# Designing a minibinder against pyridoxal phosphate homeostasis protein

The target is the pyridoxal phosphate homeostasis protein of Buchnera aphidicola subsp. Schizaphis graminum.

Target sequence: MNNININIKIIKKKIQYFLKKNNYPLKKIKIIAVSKNQGIDKIKLAISSGIHEFGENYVQEGIDKIQKLKKYQNIIWHFIGKVQSNKTKIIAENFDWCQTIDREKIAILLNKYREKKSFPMNVLMQINISNEVTKNGICIKNYKKLAKTISLMPNLNFRGIMMMPEVEKKMIKQNDNYKNGNFIFNELKKEYQSIDTLSLGTSFDIENALLFHSNMIRIGRFIFKNQVR

The site consists mostly of helices and loops, with nonpolar side chains set among charged and polar ones. The binder has 72 residues in three helices.

Starting design: STMEKFVAVLNGEFTDPEEIRALAKLEATAREYADLIYEMYKTGDGPRYRKASRETRAKLNRLRRELKRLAA

The two are predicted to dock like this:
């Protein structure tokens, strides 16, 4: 049994234990394997271990992997990096998901370049939950306008939101960020029938993300790490 | 820029009554499309809704392009 298989089992057990311990409904939590800087052989091992969804941060690296792995059925590719305007065409043509829409221009361009594909692109709006100007995502005060724009783009399927809360020095501030994110998610669910995805949590904060009702977790290094014998 | 003007109109910042009518039509058609996609999801019956969803998606793209032209 390879290290990747073991690591995936550990993550799945941790999630199921948390849900059971806290009396949450045992429901499917999606695990997105963050494959940036990983070789094709490690991705194949993750596939054989039951991972079907991968996240790529860099356009060219991601496209190379998508093409090399095209023969594998049922792989779902997520773009999780910052979307630059001049990369929207290649992202829209090659990825199944974009989790990082943070402005109206990006939504409009992705929609334009997705028109000729058989299926709309699944998208998440990225929220800058810390409200820091140096961080990615739409600021909290503007999320409703961006959500409306996305909802009017027929080649995009507006599935929910993504957040990357920083590790905070004070637990109260960190919990406020997750609480505010869950609030925004629930407000969007009231307005848009397509909203069903809260992409929140990595290996460092899985339990806190689940506490605030995340249903999509992005795990990178922990899945692909080598273990010393 | 043309993109900035389009975004402004999508957010309800009108400069022309024709933009109001065009946006209302776009919003109504987007709601129709969302309802079709919801029914496809709820029933699992993609073939039943395929033609209607495809036609509504095409209409939405035409309406979006027209509104962008009006905003320019």

All structures and outcomes here are computed predictions, and none comes from an experiment. Each candidate modifies the incumbent, the best design so far. Residues numbered above 100 belong to the target, the others to the binder.

## 1. Methionine 3 to phenylalanine

Binder Met3, in helix 1, rests against target Lys105, Ile108 and Leu109. Would phenylalanine strengthen the predicted grip?

Result: No, the predicted grip weakens, and the incumbent stays. The candidate cannot be placed reliably on the target, so no contacts explain the loss.

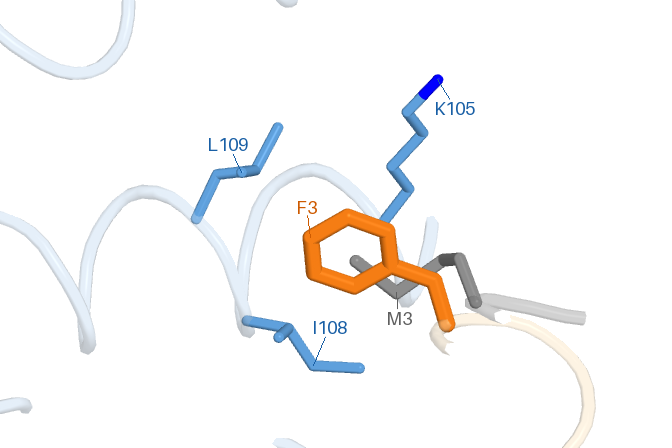
Methionine 3 to phenylalanine, with the old side chain gray, the new one orange, and target Lys105, Ile108 and Leu109 blue. The close-ups each come from a single predicted structure, whose polar contacts are dashed; the discussion ignores those that don't recur across predictions.

## 2. Aspartate 35 to tyrosine

Asp35, in helix 2, hydrogen-bonds to target Gln193. Is predicted binding preserved with tyrosine?

Result: Yes, predicted binding is essentially preserved, and the incumbent stays. Tyr35 only grazes Gln193. Elsewhere, contacts form with Phe119, Leu152 and Asp196, while the Met3–Lys105 and Asn11–Lys145 contacts lapse. These changes may offset each other.

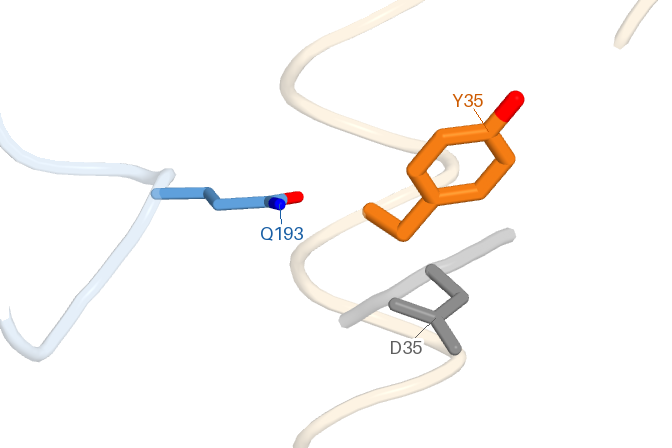
Aspartate 35 to tyrosine, with target Gln193.

## 3. Tyrosine 41 to arginine

Tyr41, in helix 2, has no lasting contact with the target. Does arginine weaken or strengthen modelled binding?

Result: It strengthens modelled binding and is kept. Arg41 forms a salt bridge with target Asp196, and binder Arg57 gains contact with Pro120. The new charge pair probably outweighs any repulsion from nearby target Arg159.

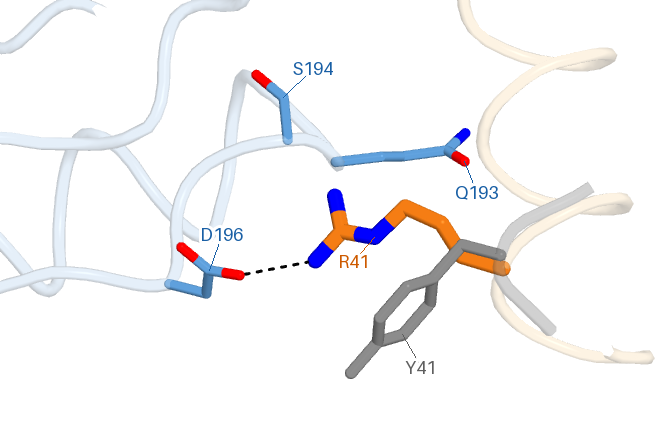
Tyrosine 41 to arginine, with target Gln193, Ser194 and Asp196.

## 4. Methionine 3 to tyrosine, asparagine 11 to phenylalanine, arginine 65 to lysine

In helix 1, Met3 touches target Lys105, Ile108 and Leu109, and Asn11 touches Lys145. Arg65, in helix 3, forms a salt bridge with Glu115. Would you expect these substitutions to loosen the hold?

Result: Yes, the predicted hold loosens greatly, and none is kept. No dependable arrangement of the complex emerges. Added aromatic bulk or lysine's shorter reach could contribute, but their effects cannot be separated.

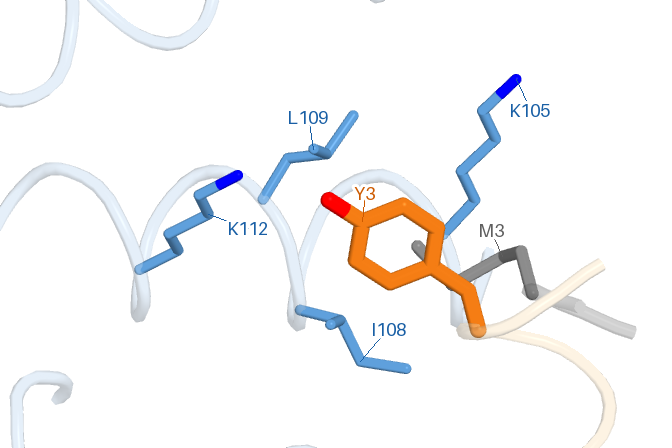
Methionine 3 to tyrosine, with target Lys105, Ile108, Leu109 and Lys112.

## 5. Arginine 64 to glutamine

Arg64, in helix 3, lies against target Met153. How does glutamine here compare with the incumbent?

Result: It probably outperforms the incumbent and is carried forward. Gln64 still touches Met153, adds Pro154 and hydrogen-bonds to Asn111, although binder Leu26 loses Leu152. A shorter, neutral amide seems to suit this spot, where it can pair with the target's own amide.

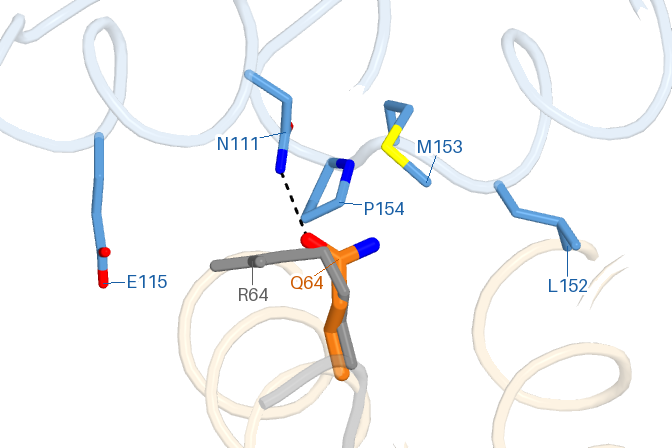
Arginine 64 to glutamine, with target Asn111, Glu115, Leu152, Met153 and Pro154.

## 6. Methionine 3 to phenylalanine, aspartate 35 to histidine, methionine 40 to leucine

Met3 sits on target Lys105, Ile108 and Leu109. In helix 2, Asp35 now only brushes Gln193, and Met40 has no regular target partner. Would this candidate be expected to outcompete the incumbent?

Result: No, it is predicted to lose and is set aside. Phe3 touches Glu104, Lys105 and Ile108 but misses Leu109. His35 hydrogen-bonds to Gln193, and Leu40 stays uninvolved. Binder Tyr49 and Arg50 reach Phe119, but Asn11 leaves Lys145, and Arg57 loses Pro154 and its hydrogen bond to the Arg114 backbone. The losses may outweigh the gains, though no single substitution can be blamed.

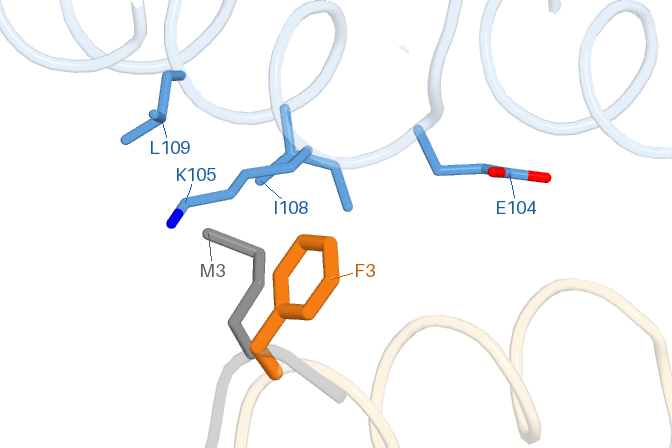
Methionine 3 to phenylalanine, with target Glu104, Lys105, Ile108 and Leu109.

## 7. Glutamate 27 to isoleucine, arginine 41 to tyrosine, asparagine 61 to histidine

Glu27, in helix 2, forms a salt bridge with target Lys148. Arg41 now hydrogen-bonds to Asn157 and lies against Arg159. Asn61, in helix 3, touches Glu115 and hydrogen-bonds to Asn155. Would these substitutions strengthen the computed grip?

Result: No, the computed grip is far weaker, and the incumbent stays. The binder's placement becomes uncertain. Disturbing several polar pairings at once is a plausible cause.

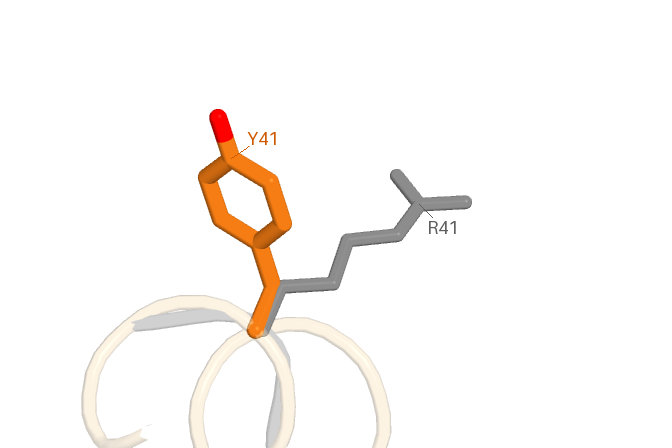
Arginine 41 to tyrosine, with the earlier binder overlaid on the candidate's pose.

## 8. Leucine 26 to phenylalanine, leucine 60 to alanine

Leu26, in helix 2, no longer touches the target consistently, while Leu60, in helix 3, meets Pro154. Is predicted binding preserved when both change?

Result: Predicted binding is preserved and improved, so both are kept. Phe26 lies against Leu152 and Pro154, and Ala60 still touches Pro154. Binder Tyr33 gains Pro120, while Arg57 loses Pro154. The ring may cover this nonpolar patch better, with alanine making room, but neither substitution is tested alone.

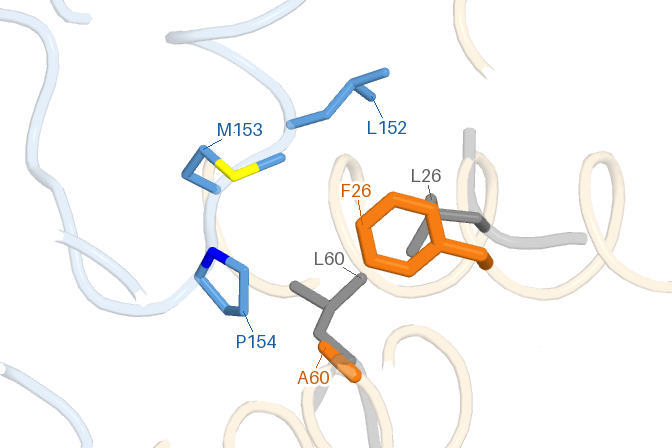
Leucine 26 to phenylalanine and leucine 60 to alanine, with target Leu152, Met153 and Pro154.

## 9. Phenylalanine 26 to aspartate, glutamine 64 to arginine

Phe26 covers target Leu152 and Pro154, and Gln64 hydrogen-bonds to Asn111. Does this pair of substitutions weaken or strengthen modelled binding?

Result: It weakens modelled binding sharply, and neither is kept. No trustworthy pose emerges. Aspartate probably suits a nonpolar patch poorly because burying its charge is costly, and arginine reverses an earlier gain. Either could contribute.

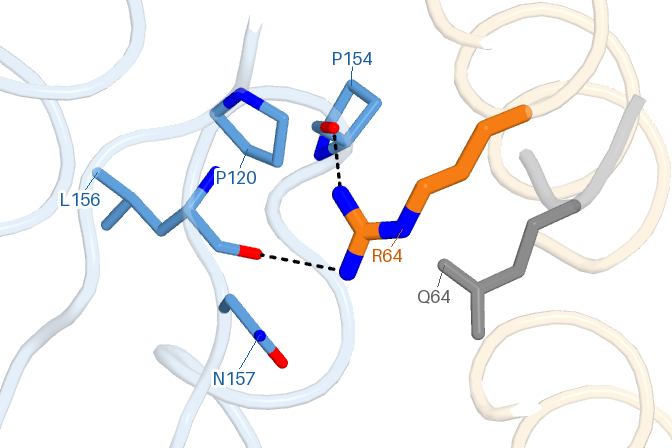
Glutamine 64 to arginine, with the earlier binder overlaid on the candidate's pose beside target Pro120, Pro154, Leu156 and Asn157.

## 10. Methionine 3 to isoleucine

Met3 still contacts target Lys105, Ile108 and Leu109. Would you expect isoleucine to loosen the hold?

Result: No, the predicted hold is about the same, and Met3 stays. Ile3 meets the same residues, though binder Arg57 loses Pro120. One nonpolar side chain apparently stands in for the other.

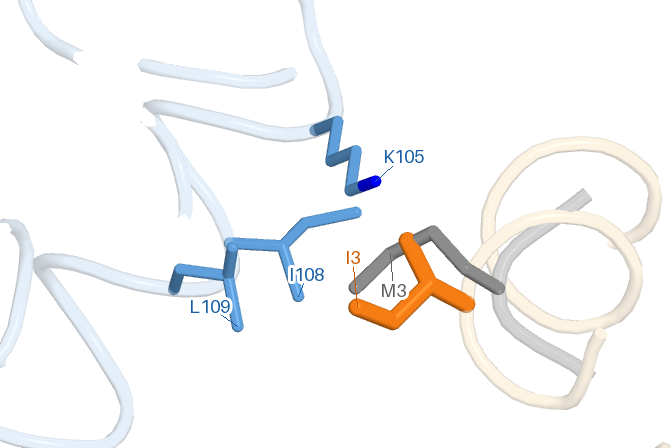
Methionine 3 to isoleucine, with target Lys105, Ile108 and Leu109.

## 11. Tyrosine 33 to proline

Tyr33, within helix 2, rests on target Pro120 and Pro154. How does proline here compare with the incumbent?

Result: It probably underperforms by a wide margin, and Tyr33 stays. The candidate has no well-defined position on the target. Proline removes the aromatic ring and lacks the backbone hydrogen-bond donor a helix needs, so it may disrupt both packing and fold.

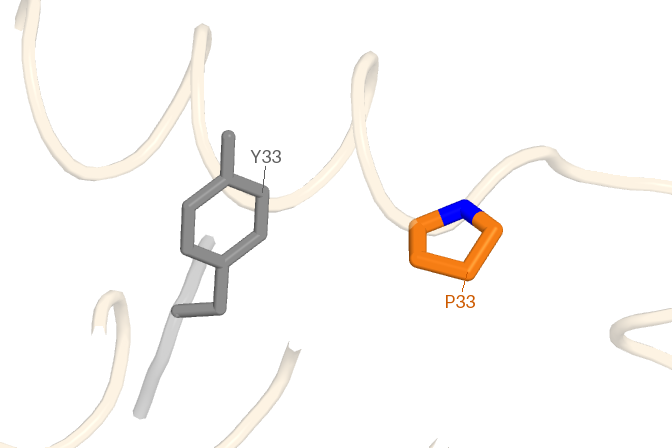
Tyrosine 33 to proline, with the earlier binder overlaid on the candidate's pose.

## 12. Methionine 3 to phenylalanine, asparagine 11 to methionine, lysine 42 to arginine

Met3 contacts target Lys105, Ile108 and Leu109, and Asn11 touches Lys145. Lys42, in helix 2, has no consistent target contact. Would this candidate be expected to outcompete the incumbent?

Result: Yes, it is predicted to win, and all three are kept. Phe3 retains methionine's partners, Met11 spans Lys145 and Lys148, and Arg42 remains uninvolved. Binder Leu10 also gains Leu152. Methionine may fit well along the lysines' hydrocarbon stems, but this comparison cannot divide the credit.

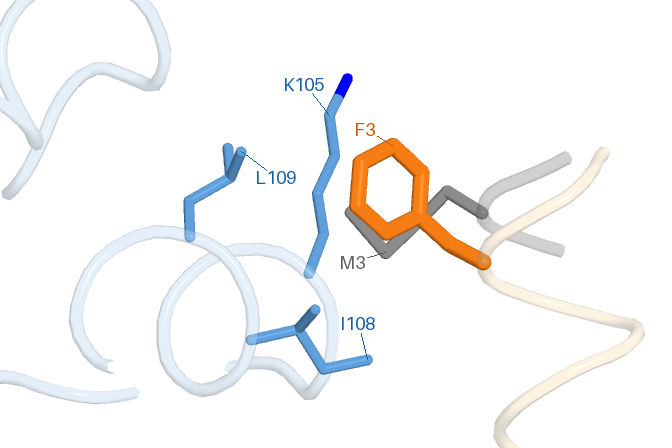
Methionine 3 to phenylalanine, with target Lys105, Ile108 and Leu109.

## 13. Phenylalanine 3 to tyrosine

Phe3 lies against target Lys105, Ile108 and Leu109. Would tyrosine strengthen the predicted grip?

Result: No, predicted binding stays roughly level, and Phe3 remains. Tyr3 keeps the same partners, while binder Gln64 gains Met153 and Asn61 loses Pro154. The extra hydroxyl appears to add little.

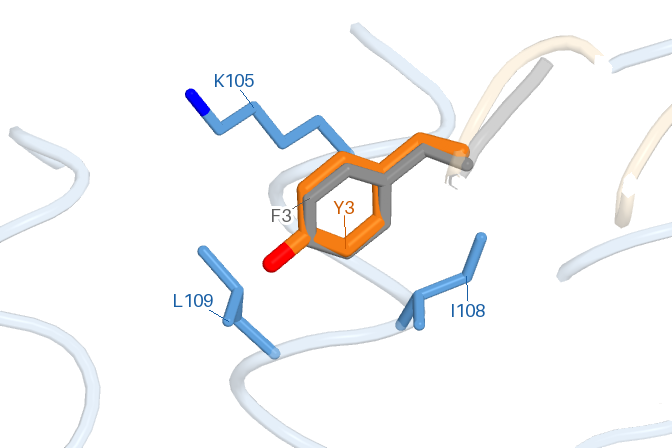
Phenylalanine 3 to tyrosine, with target Lys105, Ile108 and Leu109.

## 14. Methionine 11 to glutamine

Met11 rests along target Lys145 and Lys148. Is predicted binding preserved with glutamine?

Result: No, predicted binding is reduced, and Met11 stays. Gln11 touches Lys145 and hydrogen-bonds to its backbone and to Thr149, but misses Lys148. Binder Phe3 loses Leu109, and Leu10 loses Leu152. Nonpolar packing seems worth more here than hydrogen bonds, which must compete with water.

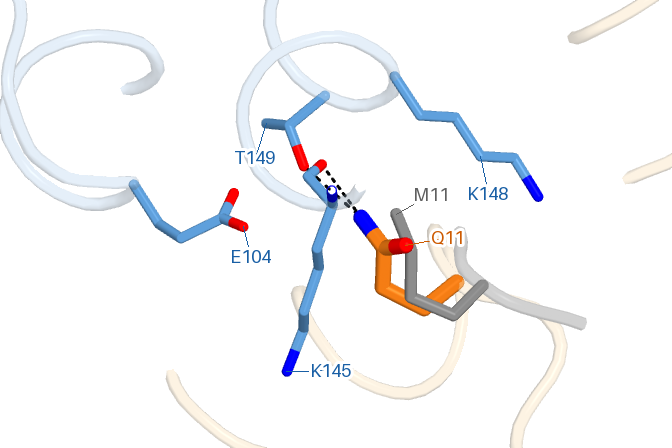
Methionine 11 to glutamine, with target Glu104, Lys145, Lys148 and Thr149.

## The best design

Candidate 12 is best overall, with a confidently modelled interface and far better predicted binding than the start. Its new residues are Phe3, Met11, Phe26, Arg41, Arg42, Ala60 and Gln64.

Final sequence: STFEKFVAVLMGEFTDPEEIRALAKFEATAREYADLIYEMRRTGDGPRYRKASRETRAKANRLQRELKRLAA

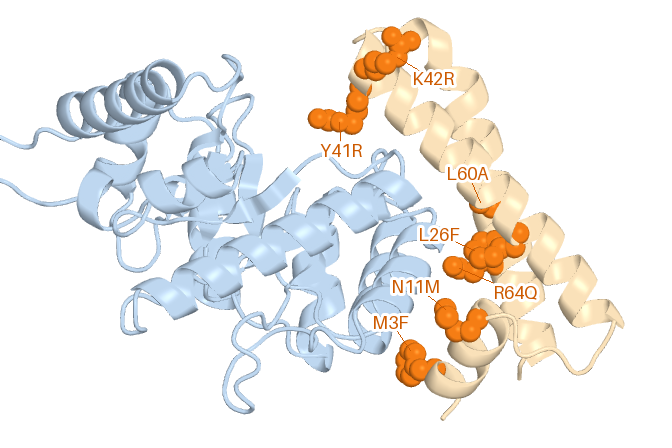
The whole final complex, with the target pale blue, the binder pale orange and side chains that differ from the start as orange spheres.

## What this target wants from a binder

The predictions favor nonpolar cover over target Leu152 and Pro154, supplied by binder Leu10, Phe26, Ala30, Tyr33 and Ala60. On helix 1, they favor methionine over glutamine at position 11, against Lys145 and Lys148. Position 3 accepts several largely nonpolar side chains near Ile108, although phenylalanine fares worse when added alone to the starting design.

Around this packing, they favor arginine at 41 near Asp196 and glutamine at 64 near Asn111, each supported by a single substitution. The best design also retains salt bridges from Glu27 to Lys148 and Arg65 to Glu115, plus hydrogen bonds from Arg57 and Asn61 to Asn155, though none is tested in isolation.

The predictions argue against proline at 33. Less directly, because the substitutions come in groups, they also discourage a negative charge at 26 and replacing the polar residues at 27, 41 and 61 together.